# Sequence edits in a nanobody against a Leptospira cyclase

The target was a cyclase from Leptospira: MESEFICKSIFDCDVERLFAFHESPNGFASLVGADSNVEVIQKPGNIRPGAIAILKVRPFPFFSWTWIAEHLEYSQNERFVDIQKKGPFPFFLHEHLFSPTEGGRSQLEDRIFFEAPIHFLSSPVVLSMLKKQFLKRHEITAKQLSVSWKNVTCGPKDSF

The starting nanobody, numbered sequentially along its chain, was: EVQLVESGGGLVQPGGSLRLSCAASGREDDIKQEAWFRQAPGQEREFVAGILVERGITLYADSVRGRFTNSRDNSKNTLYLQMNSLRAEDTAVYYCAASEKNSPSLYFPDPDFTYWGQGTLVTVSS

Predicted starting complex, target first:
Amino acid sequence: MESEFICKSIFDCDVERLFAFHESPNGFASLVGADSNVEVIQKPGNIRPGAIAILKVRPFPFFSWTWIAEHLEYSQNERFVDIQKKGPFPFFLHEHLFSPTEGGRSQLEDRIFFEAPIHFLSSPVVLSMLKKQFLKRHEITAKQLSVSWKNVTCGPKDSF
Amino acid sequence: EVQLVESGGGLVQPGGSLRLSCAASGREDDIKQEAWFRQAPGQEREFVAGILVERGITLYADSVRGRFTNSRDNSKNTLYLQMNSLRAEDTAVYYCAASEKNSPSLYFPDPDFTYWGQGTLVTVSS
């Protein structure tokens, strides 16, 4: 059964600057490196279709798994998409959506579509972990860009 | 049951183009993803291109990225593969496949693909 998660925030910078941070190697390192349970084995290099990111996730001292993500679609200053190629989920797809907003500001919307590994993690648990993770990533984005920001929504789509 | 019927295969010179079609019928509304696979003589069947039907998001094998375009006409339940800049190594029987699950296979034919067409031959030869 598929679940949908959305995290949307507005940042006080133009969309080109917001997007450039997210496609940069420093942006990737800042966002992923904030999680002490995650080690970057291979950076994607860029975020064009076919690019691969490899992570090692260690939630416990003697246990880890490999997460491999592949970038699928890219449209400069608007969107990029990646999918879990290898990892604990039966299905995990992440859309990154960027758009300009009023006053020269911009919006980032992270949309995640996933099927929970129900014998390991339930959908509500995954949604809670994603909320914590993506609120932190948006906060880091604002700090790294030195801009103010506001979270508009962050949680499961069906929480309306 | 979903039935898949491929068409559009044929003989083409290197650098040429072909467009394959895959028409779905029966219980086509249950399809969550569709894909093209191909099999050359003596080789294992390999993934070529896929689409997540609800979201329209496309996936491509590295060997075809930039040359092939996968698209779907939802009003006709028809999947298309536009193949450009064809090479001799693209010679294969091309199969359309569909799944009721969102578990795309990026490397090998996956048991999640339940429905398969009969295949259409593409020959790239000078």

All structures and binding effects described here were predicted by computation, not measured.

## Step 1: I57W

Binder I57, in CDR2, rested against target strand residues L72, E73, V81 and L93. For I57W, the predicted call was much worse. No reliable pose emerged, so it could only be inferred that tryptophan's fused rings fitted this surface poorly.

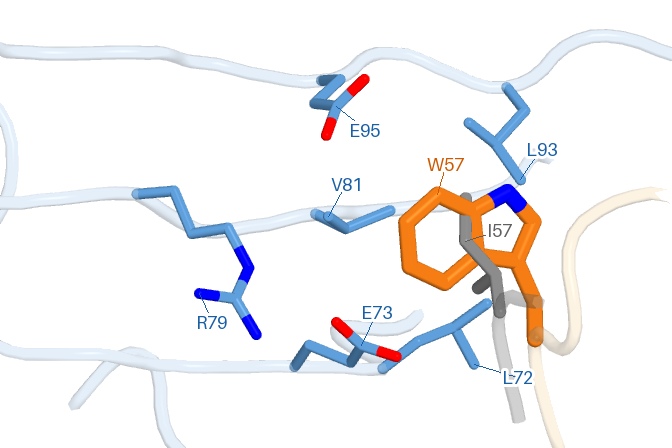
I57W near target L72, E73, V81 and L93, with the old side chain gray, the new one orange and target residues blue. In every panel, a dashed line is a polar contact in that particular model; the text goes by what most predictions agree on, which may be fewer bonds.

## Step 2: I57A

The same isoleucine, lying across those target strands, was changed to alanine. The bottom line was far poorer predicted binding. The binder could not be placed with confidence, and a lone methyl group probably covered too little of the nonpolar patch.

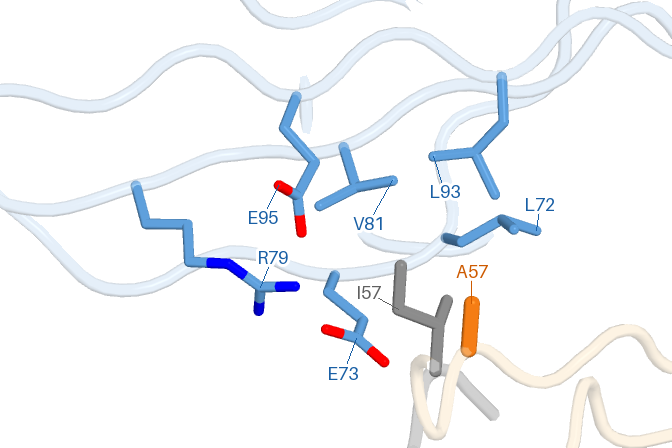
I57A beside target L72, E73, V81 and L93.

## Step 3: R55T + L59V

In CDR2, binder R55 lay against target F113, and binder L59 against target L72. The variant R55T + L59V was predicted to destabilize binding. Its pose was uncertain. Both shorter side chains may have given up packing, but their effects could not be separated.

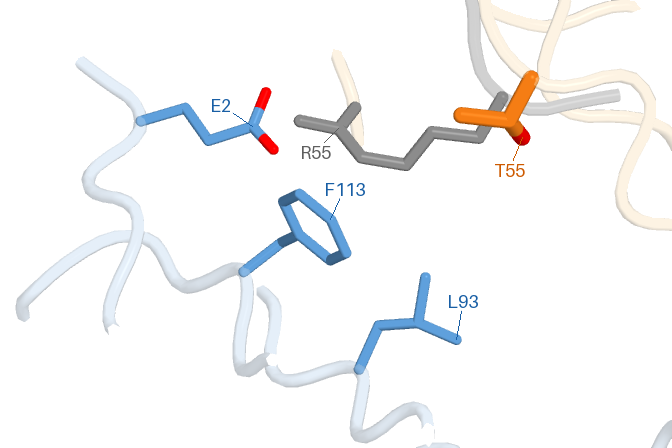
R55T, overlaid on the parent's pose, with target E2, L93 and F113.

## Step 4: R55E + L106V

This step reversed the charge of binder R55, beside target F113, and shortened CDR3 residue L106, which touched target K85. After R55E + L106V, the predicted affinity was much lower. No dependable pose was found. Repulsion between the new glutamate and nearby target E2 was one possible cause, although the valine could also have contributed.

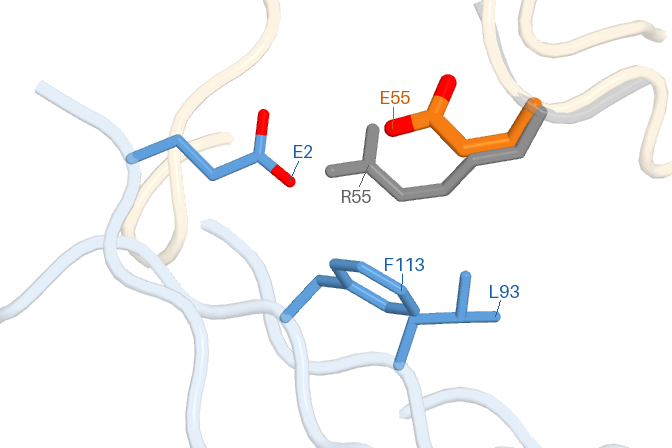
R55E, superimposed on the parent's pose, with target E2, L93 and F113.

## Step 5: S105N + F108E

Neither S105 nor F108, both in CDR3, made steady contact with the target. For S105N + F108E, the predicted call was much better, and this variant became the parent sequence.

Binder N105 only grazed target K85, binder E108 had no steady partner, and the hydrogen bond from the binder's T58 backbone to target E73 disappeared. These contacts did not explain the gain. A change in the loop's preferred shape was possible, but neither edit could be credited alone.

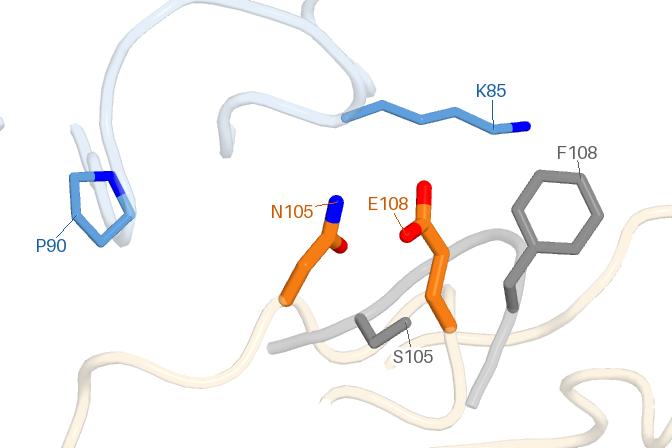
S105N + F108E near target K85 and P90, with the old binder laid onto the new pose.

## Step 6: N102H

In the new parent sequence, CDR3 residue N102 hydrogen-bonded to target E2 and leaned on target F91. On balance, N102H gave poorer predicted binding. Histidine kept the packing but not the hydrogen bond, suggesting that the small amide suited this polar contact better than a ring did.

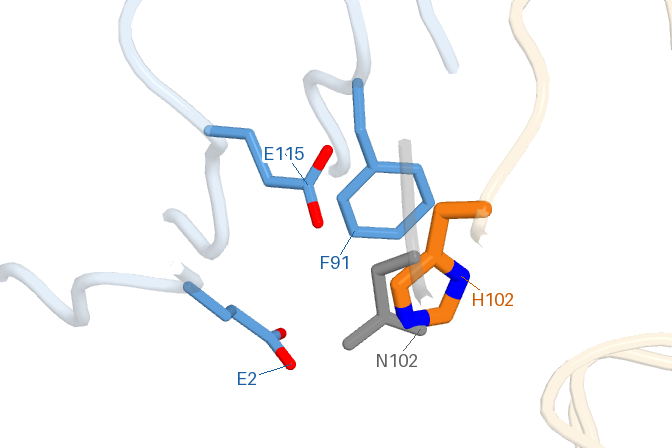
N102H among target E2, F91 and E115.

## Step 7: P104R

Binder P104, in CDR3, made only glancing contact with target P90. The computed verdict on P104R was that it destabilized binding. Position 104 nevertheless gained hydrogen bonds to the target backbone at G87, F89 and P90, and packed against P90. Elsewhere, binder R65 and Y107 lost their packing against target G50 and E70, respectively. These losses, or the removal of proline's rigidity, may have outweighed the new bonds.

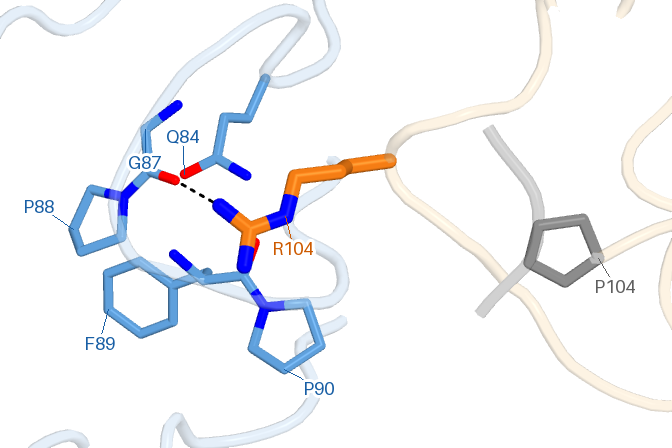
P104R with target G87, F89 and P90, the old binder being overlaid on the new pose.

## Step 8: R55G + I57P

Binder R55 contacted target F113, while binder I57 now touched target L72 and E73. After R55G + I57P, the expected affinity was far lower, and no trustworthy pose remained. Glycine removes a side chain and proline constrains the backbone, so either could have disrupted CDR2.

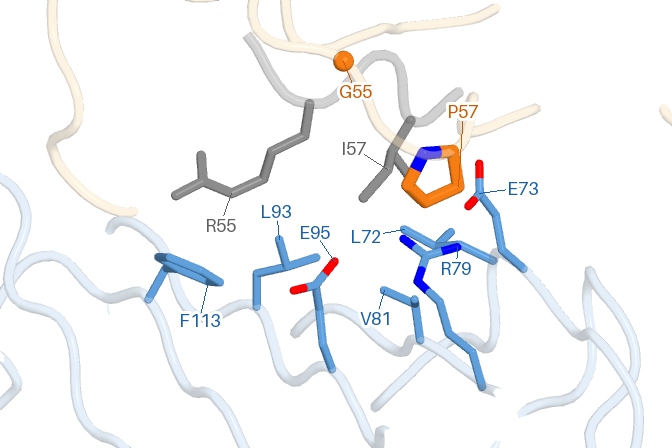
R55G + I57P, laid onto the parent's pose, with target L72, E73, L93 and F113.

## Step 9: I57V

Binder I57, against target L72 and E73, was shortened by one carbon. The bottom line on I57V was much poorer predicted binding. Valine touched target L93 instead of those residues, which suggested that reach mattered here as well as hydrophobicity.

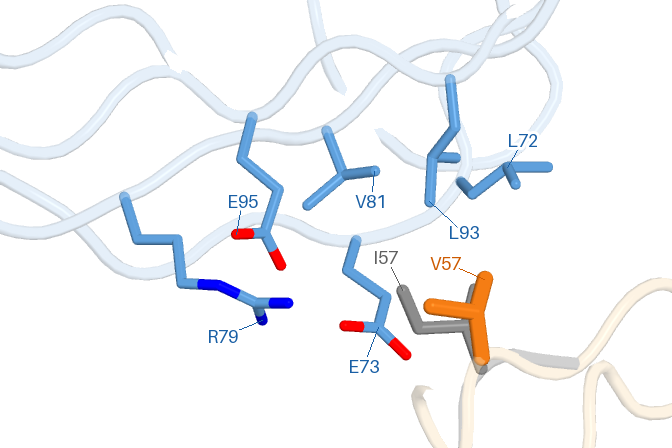
I57V beside target L72, E73 and L93.

## Step 10: R55V

Binder R55, which rested on target F113, was this time replaced alone. R55V was predicted to be strongly destabilizing for binding. Valine packed against target E4 and F113, and its backbone hydrogen-bonded to target R111, but the pose shifted and binder I57 left target L72 and E73. The long arginine therefore seemed to help hold CDR2 in register.

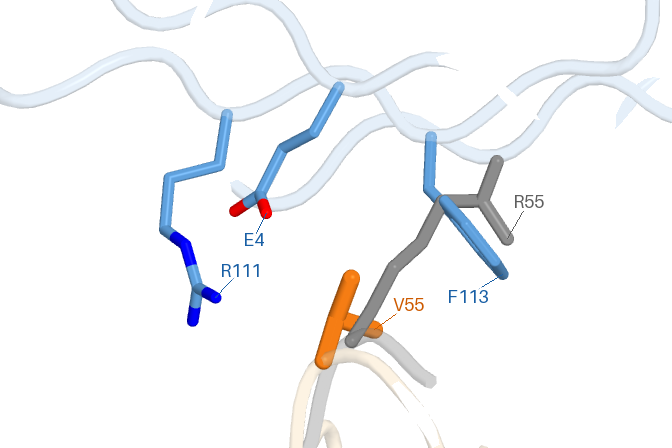
R55V with target E4, R111 and F113, the old binder being superimposed on the new pose.

## Step 11: I57T + S103P

Binder I57 met target L72 and E73, whereas CDR3 residue S103 only brushed target P90 and E115. After I57T + S103P, the modelled affinity was much lower. The pose was too uncertain to assign contacts. Threonine plausibly shared valine's short reach, although the proline might also have strained CDR3.

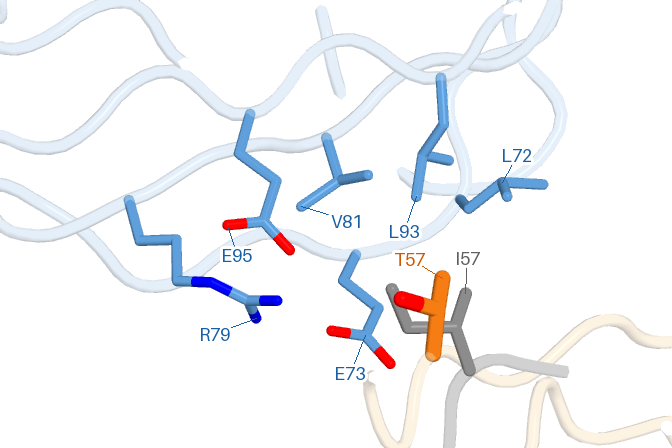
I57T near target L72, E73, V81 and L93.

## Step 12: N102Y

Tyrosine replaced binder N102, the partner of target E2 and F91. For N102Y, the predicted call was worse. The ring packed against target E2, F91 and F113 but did not keep the hydrogen bond. Broader packing apparently failed to make up for that polar contact.

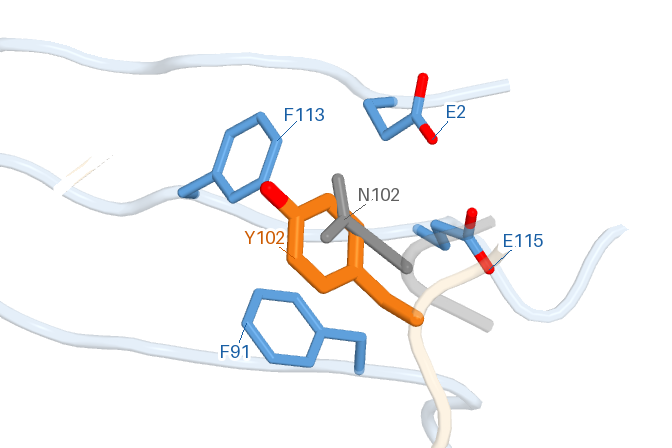
N102Y among target E2, F91, F113 and E115.

## Step 13: N102L + S103P

Binder N102, hydrogen-bonded to target E2, was changed together with binder S103, which skimmed target P90 and E115. The net result of N102L + S103P was far poorer predicted binding. Leucine lay against target E2 and F91, and proline scarcely reached target P90. The missing hydrogen bond, a stiffened loop or both may have been responsible.

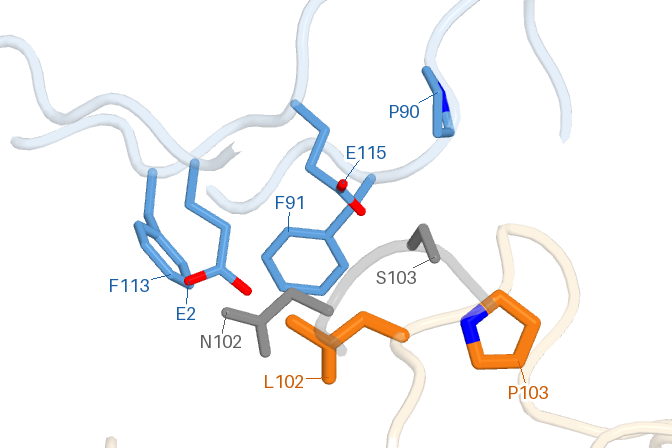
N102L + S103P with target E2, P90, F91 and E115.

## Step 14: N102L + D110E

Leucine again replaced binder N102, beside target E2 and F91, now with an edit at CDR3 residue D110, which had no lasting target contact. The computed verdict on N102L + D110E was a large destabilization of binding. Leucine packed as before, and binder E110 found no steady partner. Loss of the amide was the likelier cause, given steps 6 and 12, though N102L was never tested alone.

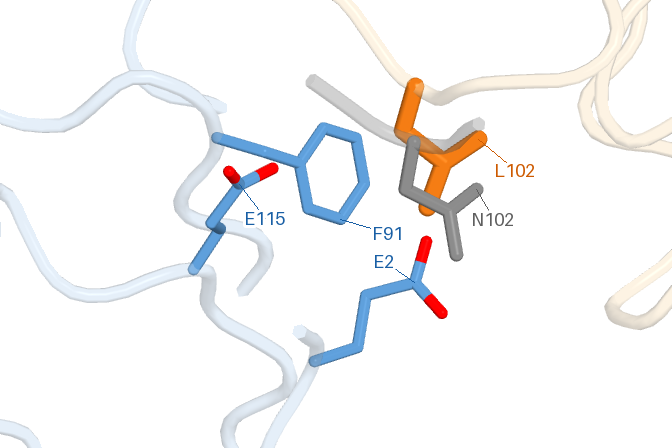
N102L beside target E2, F91 and E115.

## Step 15: L52F

Binder L52, in CDR2, sat against target F91 and L93. After L52F, the predicted affinity was far lower. Phenylalanine contacted target I83 and F91, while binder R65 and Y107 no longer packed against target G50 and E70, respectively. The larger, rigid ring may have disturbed the fit of the surrounding interface.

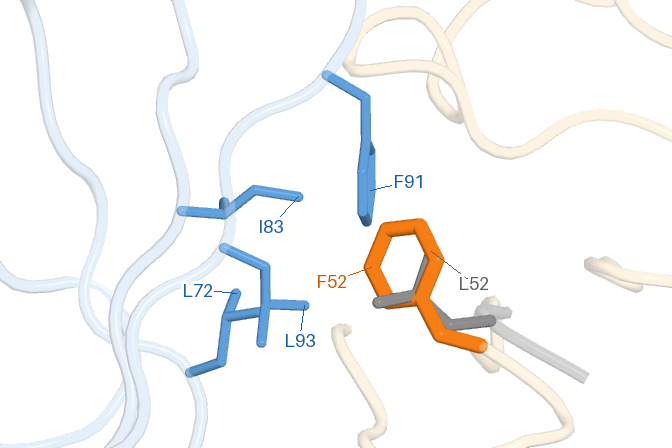
L52F among target L72, I83, F91 and L93.

## Step 16: I57Y

Tyrosine replaced binder I57, which lay against target L72 and E73. For I57Y, the predicted call was better, and the edit joined the parent sequence.

Tyrosine covered target L72, E73, V81 and L93 and hydrogen-bonded to target R79 and E95. Its single ring probably spanned the nonpolar patch while placing a hydroxyl at the charged rim, a combination that tryptophan and the shorter residues lacked. Elsewhere, target E115 gained a salt bridge with binder K32 and a hydrogen bond with binder N102, and binder L52 exchanged target L93 for I83.

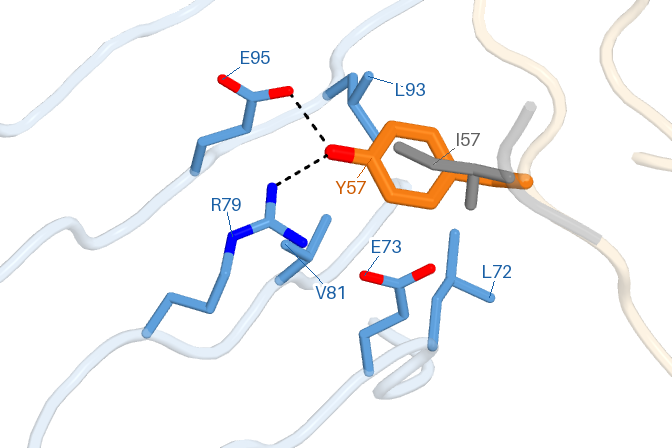
I57Y with target L72, E73, R79, V81, L93 and E95.

## Step 17: L106F

Binder L106 packed against target I83 and K85 and shared a backbone-to-backbone hydrogen bond with the latter. The bottom line on L106F was poorer predicted binding. Phenylalanine made no steady target contact, and the backbone hydrogen bonds from binder S103 and P104 to target P90 and Q84, respectively, were lost. The ring probably did not fit where leucine had helped to anchor CDR3.

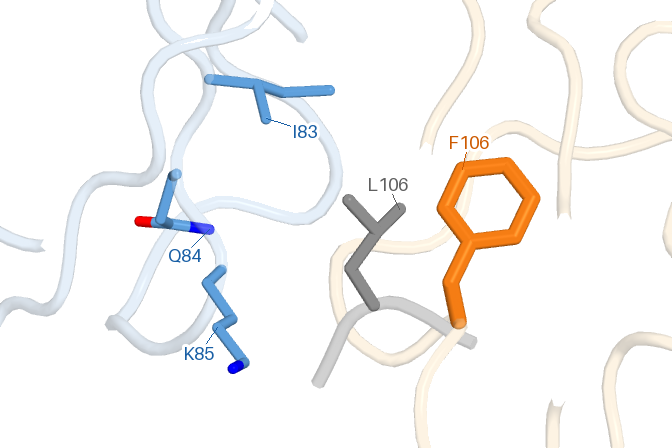
L106F near target I83, Q84 and K85.

## Step 18: L106N

The same leucine, on target I83 and K85, was exchanged for a polar residue of similar size. L106N was predicted to destabilize binding. Asparagine held no persistent contact, and binder K32 and N102 both lost their bonds to target E115. Together with step 17, this suggested that the position needed both leucine's shape and its nonpolar character.

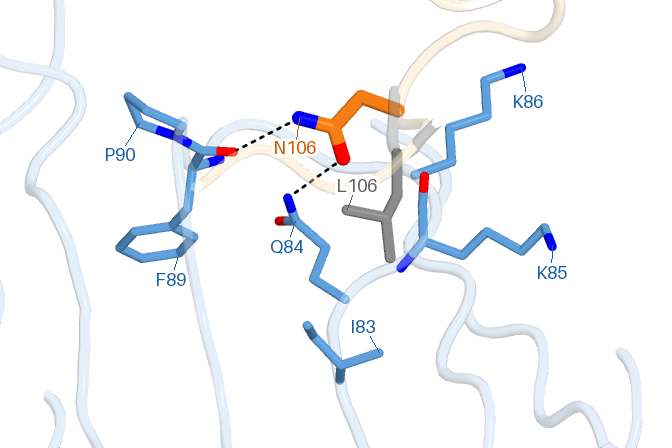
L106N near target I83, K85, F89 and P90.

## The resulting design

The best design carried I57Y + S105N + F108E. It was predicted to bind far better than the starting nanobody, and its interface was modelled with confidence.

Its sequence was: EVQLVESGGGLVQPGGSLRLSCAASGREDDIKQEAWFRQAPGQEREFVAGILVERGYTLYADSVRGRFTNSRDNSKNTLYLQMNSLRAEDTAVYYCAASEKNSPNLYEPDPDFTYWGQGTLVTVSS

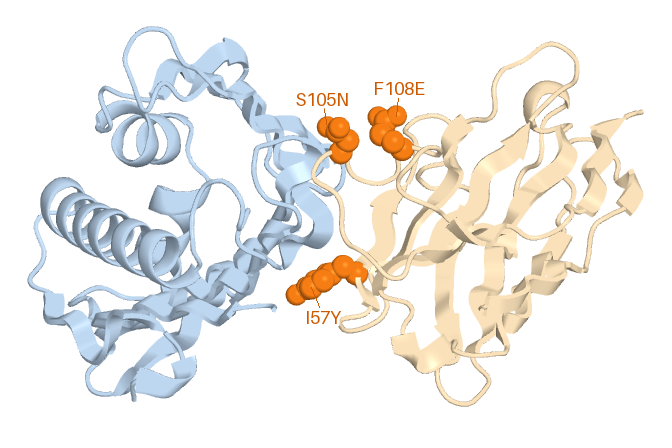
The final complex, with the target pale blue, the binder pale orange and the side chains that differ from the start as orange spheres.

## What the predictions favored

In CDR2, the predictions favored tyrosine at binder position 57, covering target L72, V81 and L93 while hydrogen-bonding to target R79 and E95. They also favored leucine over phenylalanine at binder position 52, against target I83 and F91, and a long, positive arginine at 55, which in the final model lay on target F113 and paired with target E2.

In CDR3, they favored a small hydrogen-bonding amide at 102, proline at 104 against the target's F89 and P90 loop, and an aliphatic leucine at 106 on target I83 and K85. Backbone hydrogen bonds from binder positions 103, 104 and 106 tied this loop to the target. Binder N105 and E108 were favored as a pair, for reasons the contacts left unclear. Salt bridges from binder K32 to target E115 and from binder R65 to target E70 also featured, although neither position was edited.

The predictions argued against shorter residues or tryptophan at binder position 57, removal of the arginine at 55, rings or leucine at 102, and aromatic or polar replacements at 106. Added contacts alone were a poor guide, since P104R and N102Y both touched more of the target yet lowered predicted binding.